Mutating a nanobody against an Enterobacter tail assembly chaperone

The target is a tail assembly chaperone from Enterobacter.

Target sequence: MIMGTAYVWSPSSSGFYPESEKERLKEIGAWPSDGVEVTEEEYEALFQVPPGKYIDTVDGRPGWVSAPTPPNSELLAKAISDLSAVYKSDINELNTAYLAAIVNDGPTEATKQLAVRNQITARKAKYATDIQEAKSRYPV

Starting nanobody, numbered sequentially rather than by an antibody scheme: QVQLQESGGGLVQAGGSLRLSCAASGSISGFLFLTWYRQAPGKQREWVATMDRDGDTYYASSVEGRFTLSRDNAKNTVYLQMNSLKPEDTAVYYCNLNDRRGSYWGQGTQVTVSS

A model of the two together, with the target as the first chain:
């Protein structure tokens, strides 16, 4: 492994700047004045970012910072969106099944229609419950 | 939670052009930095270009003047326009988005430049 500086980290800009570009970046005034030296090995290790973290300045050096939890209003909106998408798909399938049960002839037609109606009713009730659970999980 | 997907790679003759896209599943207006890297078989990953939080761009000397970064915030996408391609540009190209929601990588897109 080769020791040495491969990059600098700028705490003020929250970015890496490669040493191979130092002279060019200085010429155009873009080389950071507050750069902290980073080896290639440190750089590669920093990009193995744990879940829920990102790279920013920690005690004057690049390190892993915990990402803030999104506000409950955003988490709830996402949860409702996901529930609605699955619900719409499920209801569309059940509506198709009900139409098929209506047009079928046979001795079990009424039983099939009732079964699909019950499934639709149950699915609507589950959706209402899922929405209330989401609101309880992410109070706003 | 942001997912990234690179696209636009392919096979092209030397001297040709490709435009790579790094598309995000959420807003990119608040990132700290977005960086393109490339990795050829048996070689270490190489920095190619960076867009900083102010929208300023920086390029490796090997691609300066040939590659251009741009972004479209409405589409949550950063583009890498690659002109005057050389066989040495052959690699898998990766984008990394680092912002306060997290650090994200795409799966990469293969660029192959034939002589």

All structures and binding changes here are computed predictions, not measurements.

The first mutant changes the binder's tyrosine 58 to tryptophan, arginine 100 to tyrosine, arginine 101 to isoleucine and glycine 102 to asparagine, and is predicted to bind far less tightly. In the starting design, Tyr58 in the CDR2 loop rests against target Tyr17, Leu25 and Ala30, while Arg100 in CDR3 lies on target Tyr54. The mutant has no reliable predicted placement, so the damage cannot be traced to one mutation.

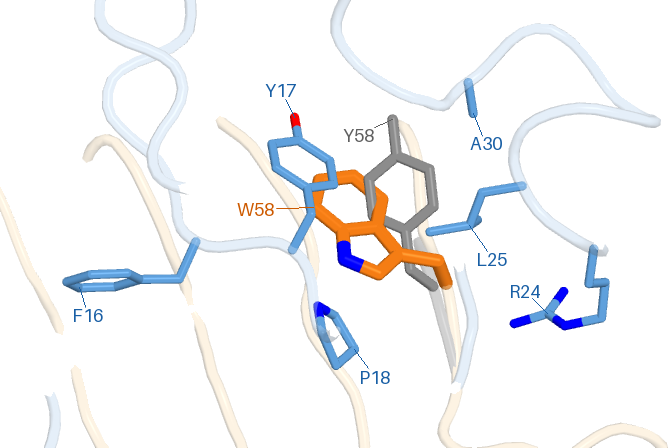
Tyrosine 58 to tryptophan, laid onto the starting pose near target Tyr17, Leu25 and Ala30, with the old side chain gray, the new one orange and target residues blue. Each close-up shows one of several predicted models, with close polar atoms joined by dashes; the description keeps to bonds found in a majority of the models.

With leucine 32 to tyrosine and arginine 100 to isoleucine, predicted engagement falls sharply. Both original side chains meet target Tyr54, and Leu32, in CDR1, also touches target Ser14. Reshaping both may spoil the fit around that ring, but the new arrangement is too uncertain to tell.

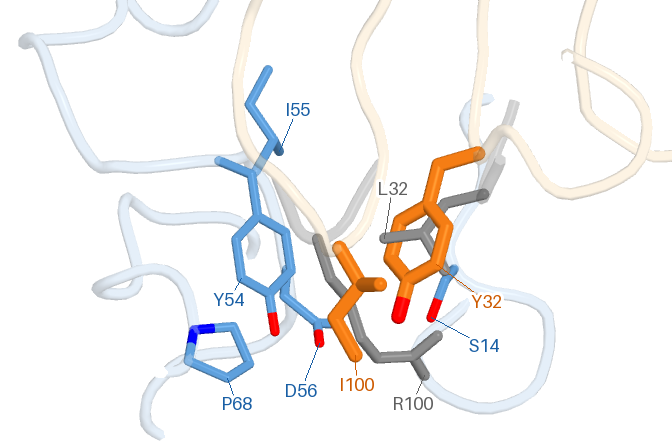
Leucine 32 to tyrosine and arginine 100 to isoleucine, near target Ser14 and Tyr54.

Given arginine 100 to tyrosine and glycine 102 to aspartate, the model expects greatly diminished binding. Binder Gly102 only grazes target Lys53, Tyr54 and Ala67, but glycine allows backbone shapes that other residues resist. Losing that freedom, or arginine's fit against Tyr54, could explain why no convincing complex emerges.

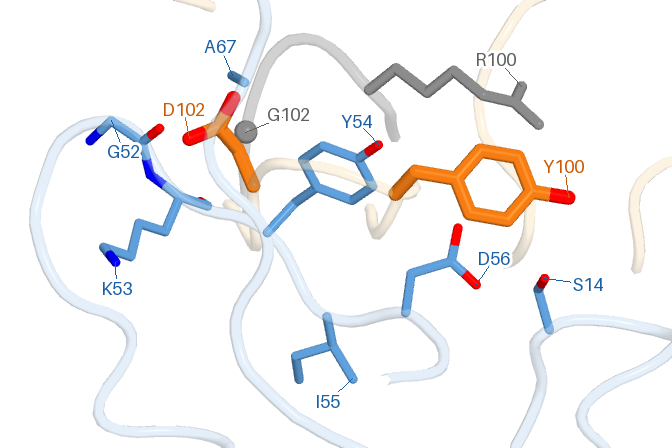
Arginine 100 to tyrosine and glycine 102 to aspartate, laid onto the starting pose beside target Lys53, Tyr54 and Ala67.

The mutant carrying arginine 53 to histidine and tyrosine 59 to glutamate is predicted to associate about as readily as the starting design, which remains the current lead. Histidine keeps arginine's contact with target Ser13. The backbone hydrogen bond from binder Tyr59 to target Arg24 gives way to a glancing contact with target Glu21, at no evident net cost.

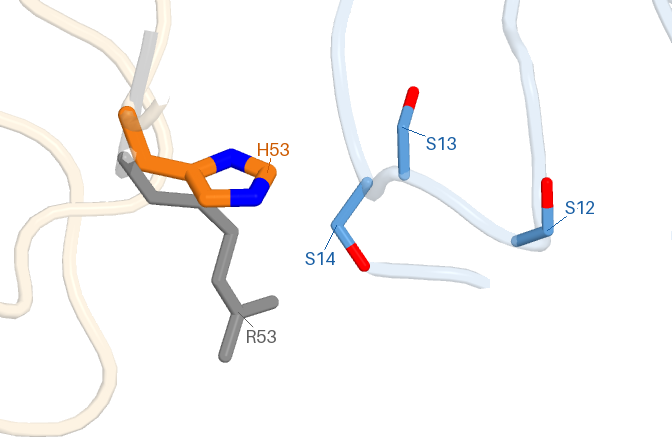
Arginine 53 to histidine, beside target Ser12, Ser13 and Ser14.

For phenylalanine 33 to leucine, tyrosine 59 to asparagine, asparagine 98 to tyrosine and glycine 102 to methionine, the prediction is much worse binding. In the current lead, Phe33 nestles among target Trp9, Gly15, Phe16 and Phe47, and binder Asn98 both touches target Ile55 and hydrogen-bonds to its backbone. Disturbing either could be costly, though the mutant yields no trustworthy structure to check.

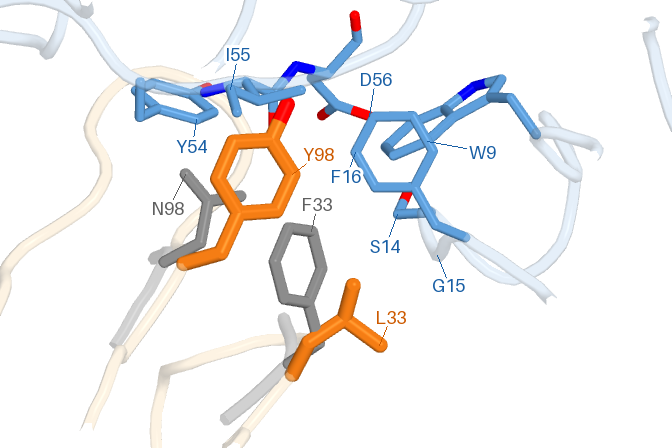
Phenylalanine 33 to leucine and asparagine 98 to tyrosine, laid onto the starting pose near target Trp9, Phe16 and Ile55.

Pairing arginine 53 to lysine with asparagine 98 to serine looks, in the model, like a large step backward, and the binder's placement becomes uncertain. Lysine preserves the length and charge of the residue beside target Ser13 fairly well. Suspicion falls more on serine, which may be too short to reach the backbone of target Ile55.

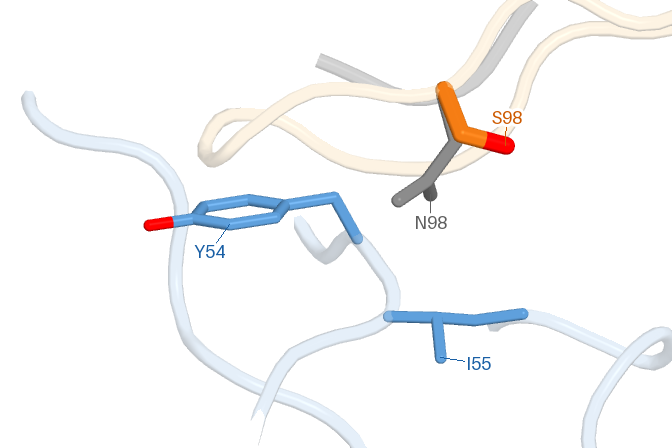
Asparagine 98 to serine, laid onto the starting pose beside target Tyr54 and Ile55.

Changing phenylalanine 33 to tryptophan and arginine 53 to lysine is predicted to tighten binding, and this mutant becomes the current lead. Trp33 keeps phenylalanine's partners and also reaches target Ser14 and Ile55, suggesting that the larger ring fills this aromatic patch more fully. Binder Lys53 still touches target Ser13 and adds a hydrogen bond to the backbone of Ser12. Elsewhere, binder Ser61 gains contact with target Arg24, while binder Ser103 loses a backbone hydrogen bond to the target's own Lys53. Neither mutation can claim the gain alone, but lysine's presence here points further toward serine as the previous mutant's problem.

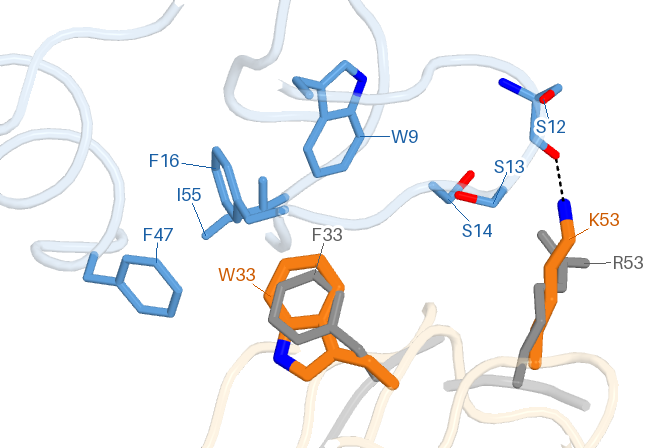
Phenylalanine 33 to tryptophan and arginine 53 to lysine, with target Trp9, Ser12, Ser13, Phe16 and Phe47.

With leucine 32 to phenylalanine, asparagine 98 to leucine, arginine 101 to lysine and glycine 102 to leucine, computed engagement drops steeply, leaving no dependable complex. Leucine is close to asparagine in size, but its side chain cannot hydrogen-bond to target Ile55. That is one plausible cause, alongside added bulk at positions 32 and 102 near target Tyr54.

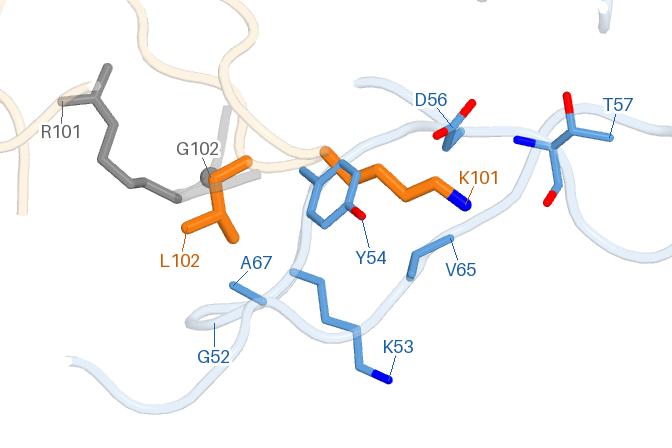
Arginine 101 to lysine and glycine 102 to leucine, laid onto the earlier pose near target Lys53, Tyr54 and Ala67.

Given asparagine 98 to tyrosine alone, the model expects far weaker binding and cannot place the binder reliably. This time one mutation is enough. Asparagine's compact amide hydrogen-bonds to the backbone of target Ile55, and a bulky ring with its hydroxyl much farther out probably cannot reproduce that geometry.

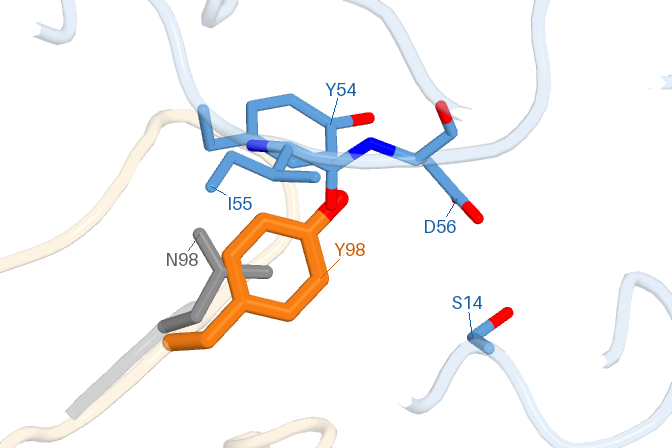
Asparagine 98 to tyrosine, laid onto the earlier pose beside target Tyr54, Ile55 and Asp56.

The tyrosine 58 to leucine mutant is predicted to associate more readily and becomes the current lead. Tyr58 touches target Tyr17 and Ala30 before the change, whereas leucine keeps only Tyr17. The contacts do not explain the gain, though a smaller nonpolar side chain may sit more comfortably against that ring.

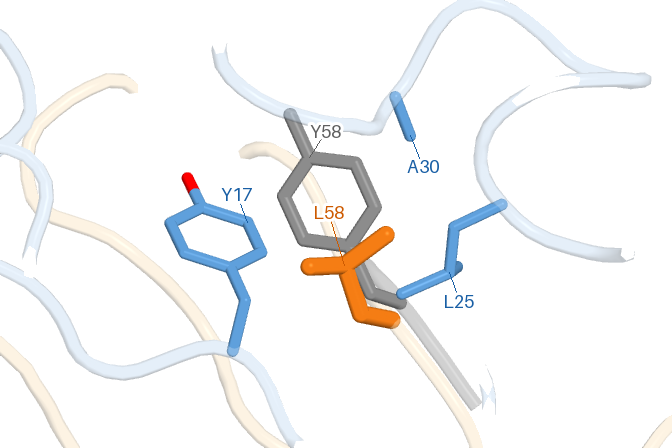
Tyrosine 58 to leucine, with target Tyr17, Leu25 and Ala30.

For aspartate 52 to leucine, arginine 100 to lysine, arginine 101 to alanine and serine 103 to valine, the prediction is better binding, and all four join the current lead. Asp52 has no consistent partner, but Leu52 settles against target Tyr17. Binder Ser103 touches target Val49 and, in the preceding lead, again shows its backbone hydrogen bond to target Lys53. Val103 instead packs against target Val49, Tyr54 and Ile55.

Binder Lys100 stays on target Tyr54, and position 101 still only skims target Ala67. Binder Lys53 gains a hydrogen bond to target Ser14, while binder Leu32 loses contact with target Asp56. Covering nonpolar surface with leucine and valine is a reasonable explanation, although the four contributions cannot be separated.

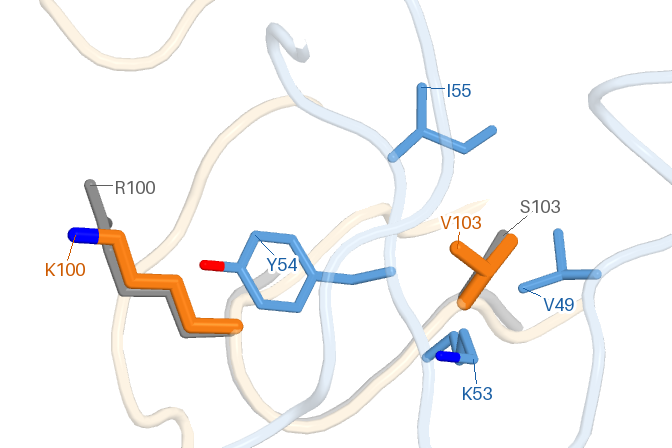
Serine 103 to valine and arginine 100 to lysine, with target Val49, Lys53, Tyr54 and Ile55.

With asparagine 98 to leucine and valine 103 to glutamine, predicted engagement weakens drastically. Both original residues meet target Ile55, and the mutations reverse their character, removing a hydrogen-bonding amide at 98 and putting one into nonpolar surroundings at 103. That mismatch is an inference, since the mutant's own contacts are unresolved.

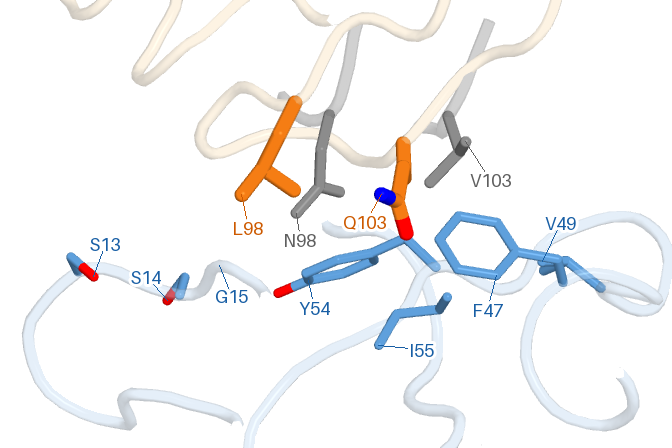
Valine 103 to glutamine and asparagine 98 to leucine, near target Val49, Tyr54 and Ile55.

Given leucine 52 to lysine and asparagine 96 to arginine, the model expects diminished binding. Where Asn96 only brushes target Phe47, arginine packs against it and forms a salt bridge with target Glu44. However, Lys52 scarcely reaches target Tyr17, and binder Trp33 loses target Trp9 and Ile55. The new charge pair apparently does not repay the lost packing.

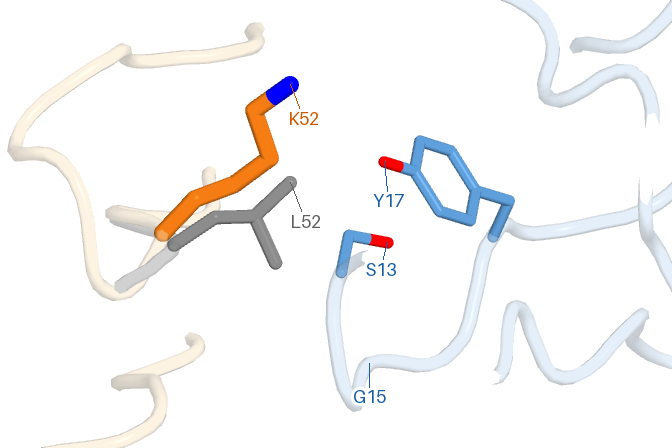
Leucine 52 to lysine, near target Ser13, Gly15 and Tyr17.

Changing serine 27 to lysine is expected to leave binding about as tight, and the mutation is not kept. Ser27, in CDR1, has no regular target contact, and lysine merely grazes target Glu74. Opposite charges at an exposed edge often contribute little because water screens them, which may be the case here.

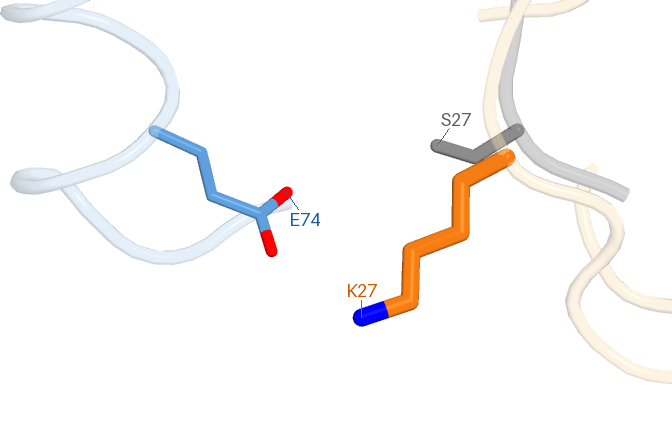
Serine 27 to lysine, near target Glu74.

For tryptophan 33 to tyrosine, leucine 52 to asparagine, lysine 53 to arginine and valine 103 to serine, the prediction is far worse binding. The mutations shrink the ring beside target Trp9 and Phe16, replace the lysine that hydrogen-bonds to target Ser12 and Ser14, and put polar groups where nonpolar ones meet target Tyr17 and Val49. Several contacts may weaken together, but the model settles on no clear complex to confirm it.

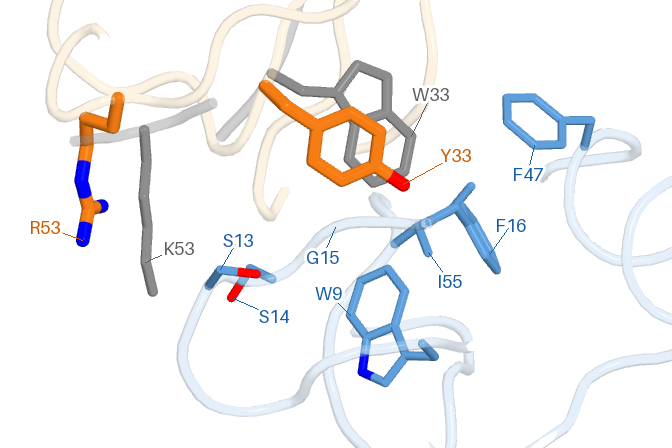
Tryptophan 33 to tyrosine and lysine 53 to arginine, laid onto the earlier pose near target Trp9, Ser13, Ser14, Phe16 and Phe47.

The leucine 52 to isoleucine mutant is predicted to associate less readily than the current lead. Packing against target Tyr17 dwindles to faint contact with it and Ser13. Binder Trp33 gains a hydrogen bond to the backbone of target Ser14 but loses Trp9, Gly15 and Ile55. Isoleucine is also nonpolar but branches closer to the backbone, so shape seems to matter. Since Trp33 also loses contacts in the Lys52 mutant, Leu52 may help keep it seated.

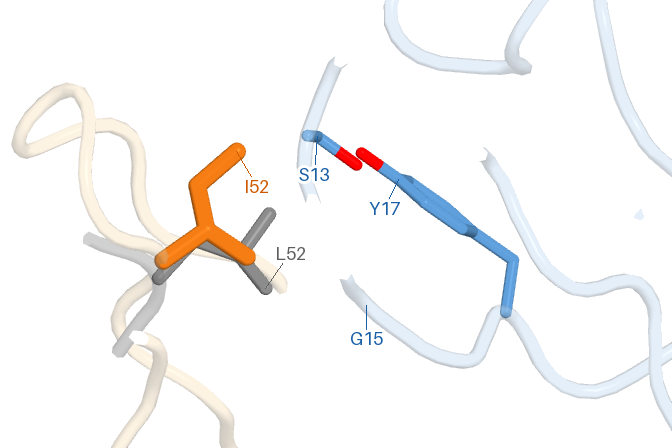
Leucine 52 to isoleucine, near target Ser13, Gly15 and Tyr17.

Given tyrosine 59 to proline and asparagine 98 to glutamine, the model expects much weaker binding. Proline restricts the backbone where the binder hydrogen-bonds to target Arg24, and glutamine's extra carbon may push its amide out of register with target Ile55. With the binder's position in doubt, either or both could be responsible.

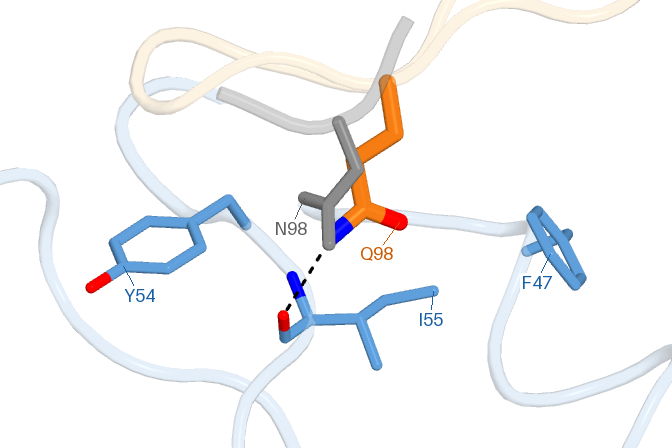
Asparagine 98 to glutamine, near target Phe47, Tyr54 and Ile55.

The valine 103 to leucine mutant looks like a wash in the model, so valine stays. Leucine keeps target Val49 and Ile55 while trading Tyr54 for Phe47. This nonpolar patch appears to accept either side chain.

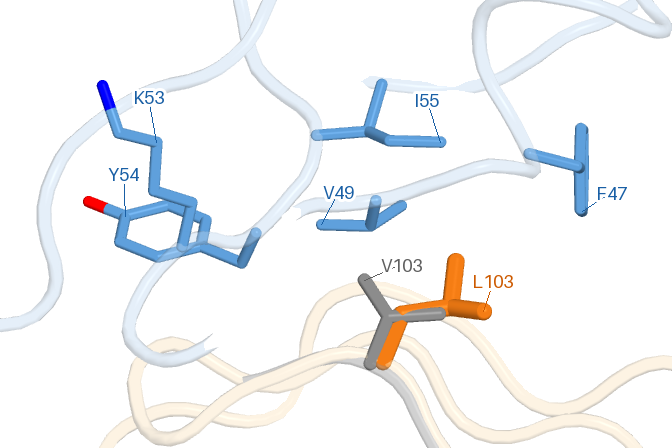
Valine 103 to leucine, with target Phe47, Val49, Tyr54 and Ile55.

The best design overall is predicted to bind far better than the starting nanobody. It carries phenylalanine 33 to tryptophan, aspartate 52 to leucine, arginine 53 to lysine, tyrosine 58 to leucine, arginine 100 to lysine, arginine 101 to alanine and serine 103 to valine.

Final sequence: QVQLQESGGGLVQAGGSLRLSCAASGSISGFLWLTWYRQAPGKQREWVATMLKDGDTLYASSVEGRFTLSRDNAKNTVYLQMNSLKPEDTAVYYCNLNDKAGVYWGQGTQVTVSS

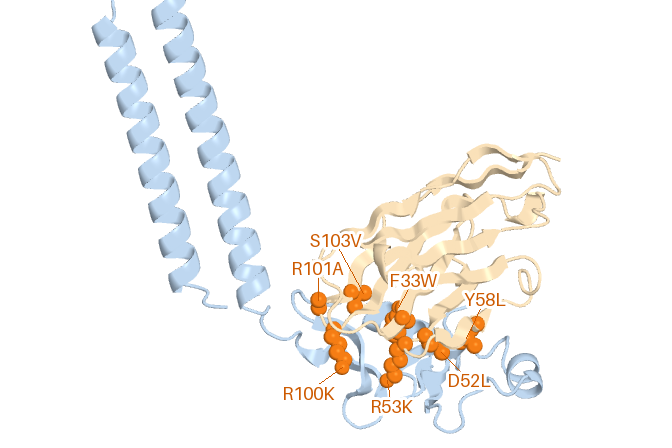
The whole final complex, with the target pale blue, the binder pale orange and the side chains that differ from the start as orange spheres.

Against this target, the predictions favor well-fitted nonpolar side chains: a large tryptophan ring at binder position 33 among target Trp9, Phe16 and Phe47, leucines at binder positions 52 and 58 against target Tyr17, and valine or leucine at binder position 103 against target Val49 and Ile55. They also favor keeping binder Asn98, which hydrogen-bonds to the backbone of target Ile55. Every mutant that replaces it fares far worse, although only tyrosine is tested alone. Around this core, the preferred design has binder Lys53 hydrogen-bonding to target Ser12 and Ser14, and binder Leu32 and Lys100 resting on target Tyr54. Its unmutated framework also takes part, with Tyr37, Trp47, Ser61, Glu64 and Trp105 meeting target Tyr43, Pro18, Glu21, Arg24 and Phe47, respectively.

The predictions argue against a bulky ring at binder position 98 and isoleucine at 52. Less certainly, because these mutations appear only alongside others, they also discourage polar or charged residues at 52, aromatic rings at 32, tyrosine or isoleucine at 100, and replacing binder Gly102.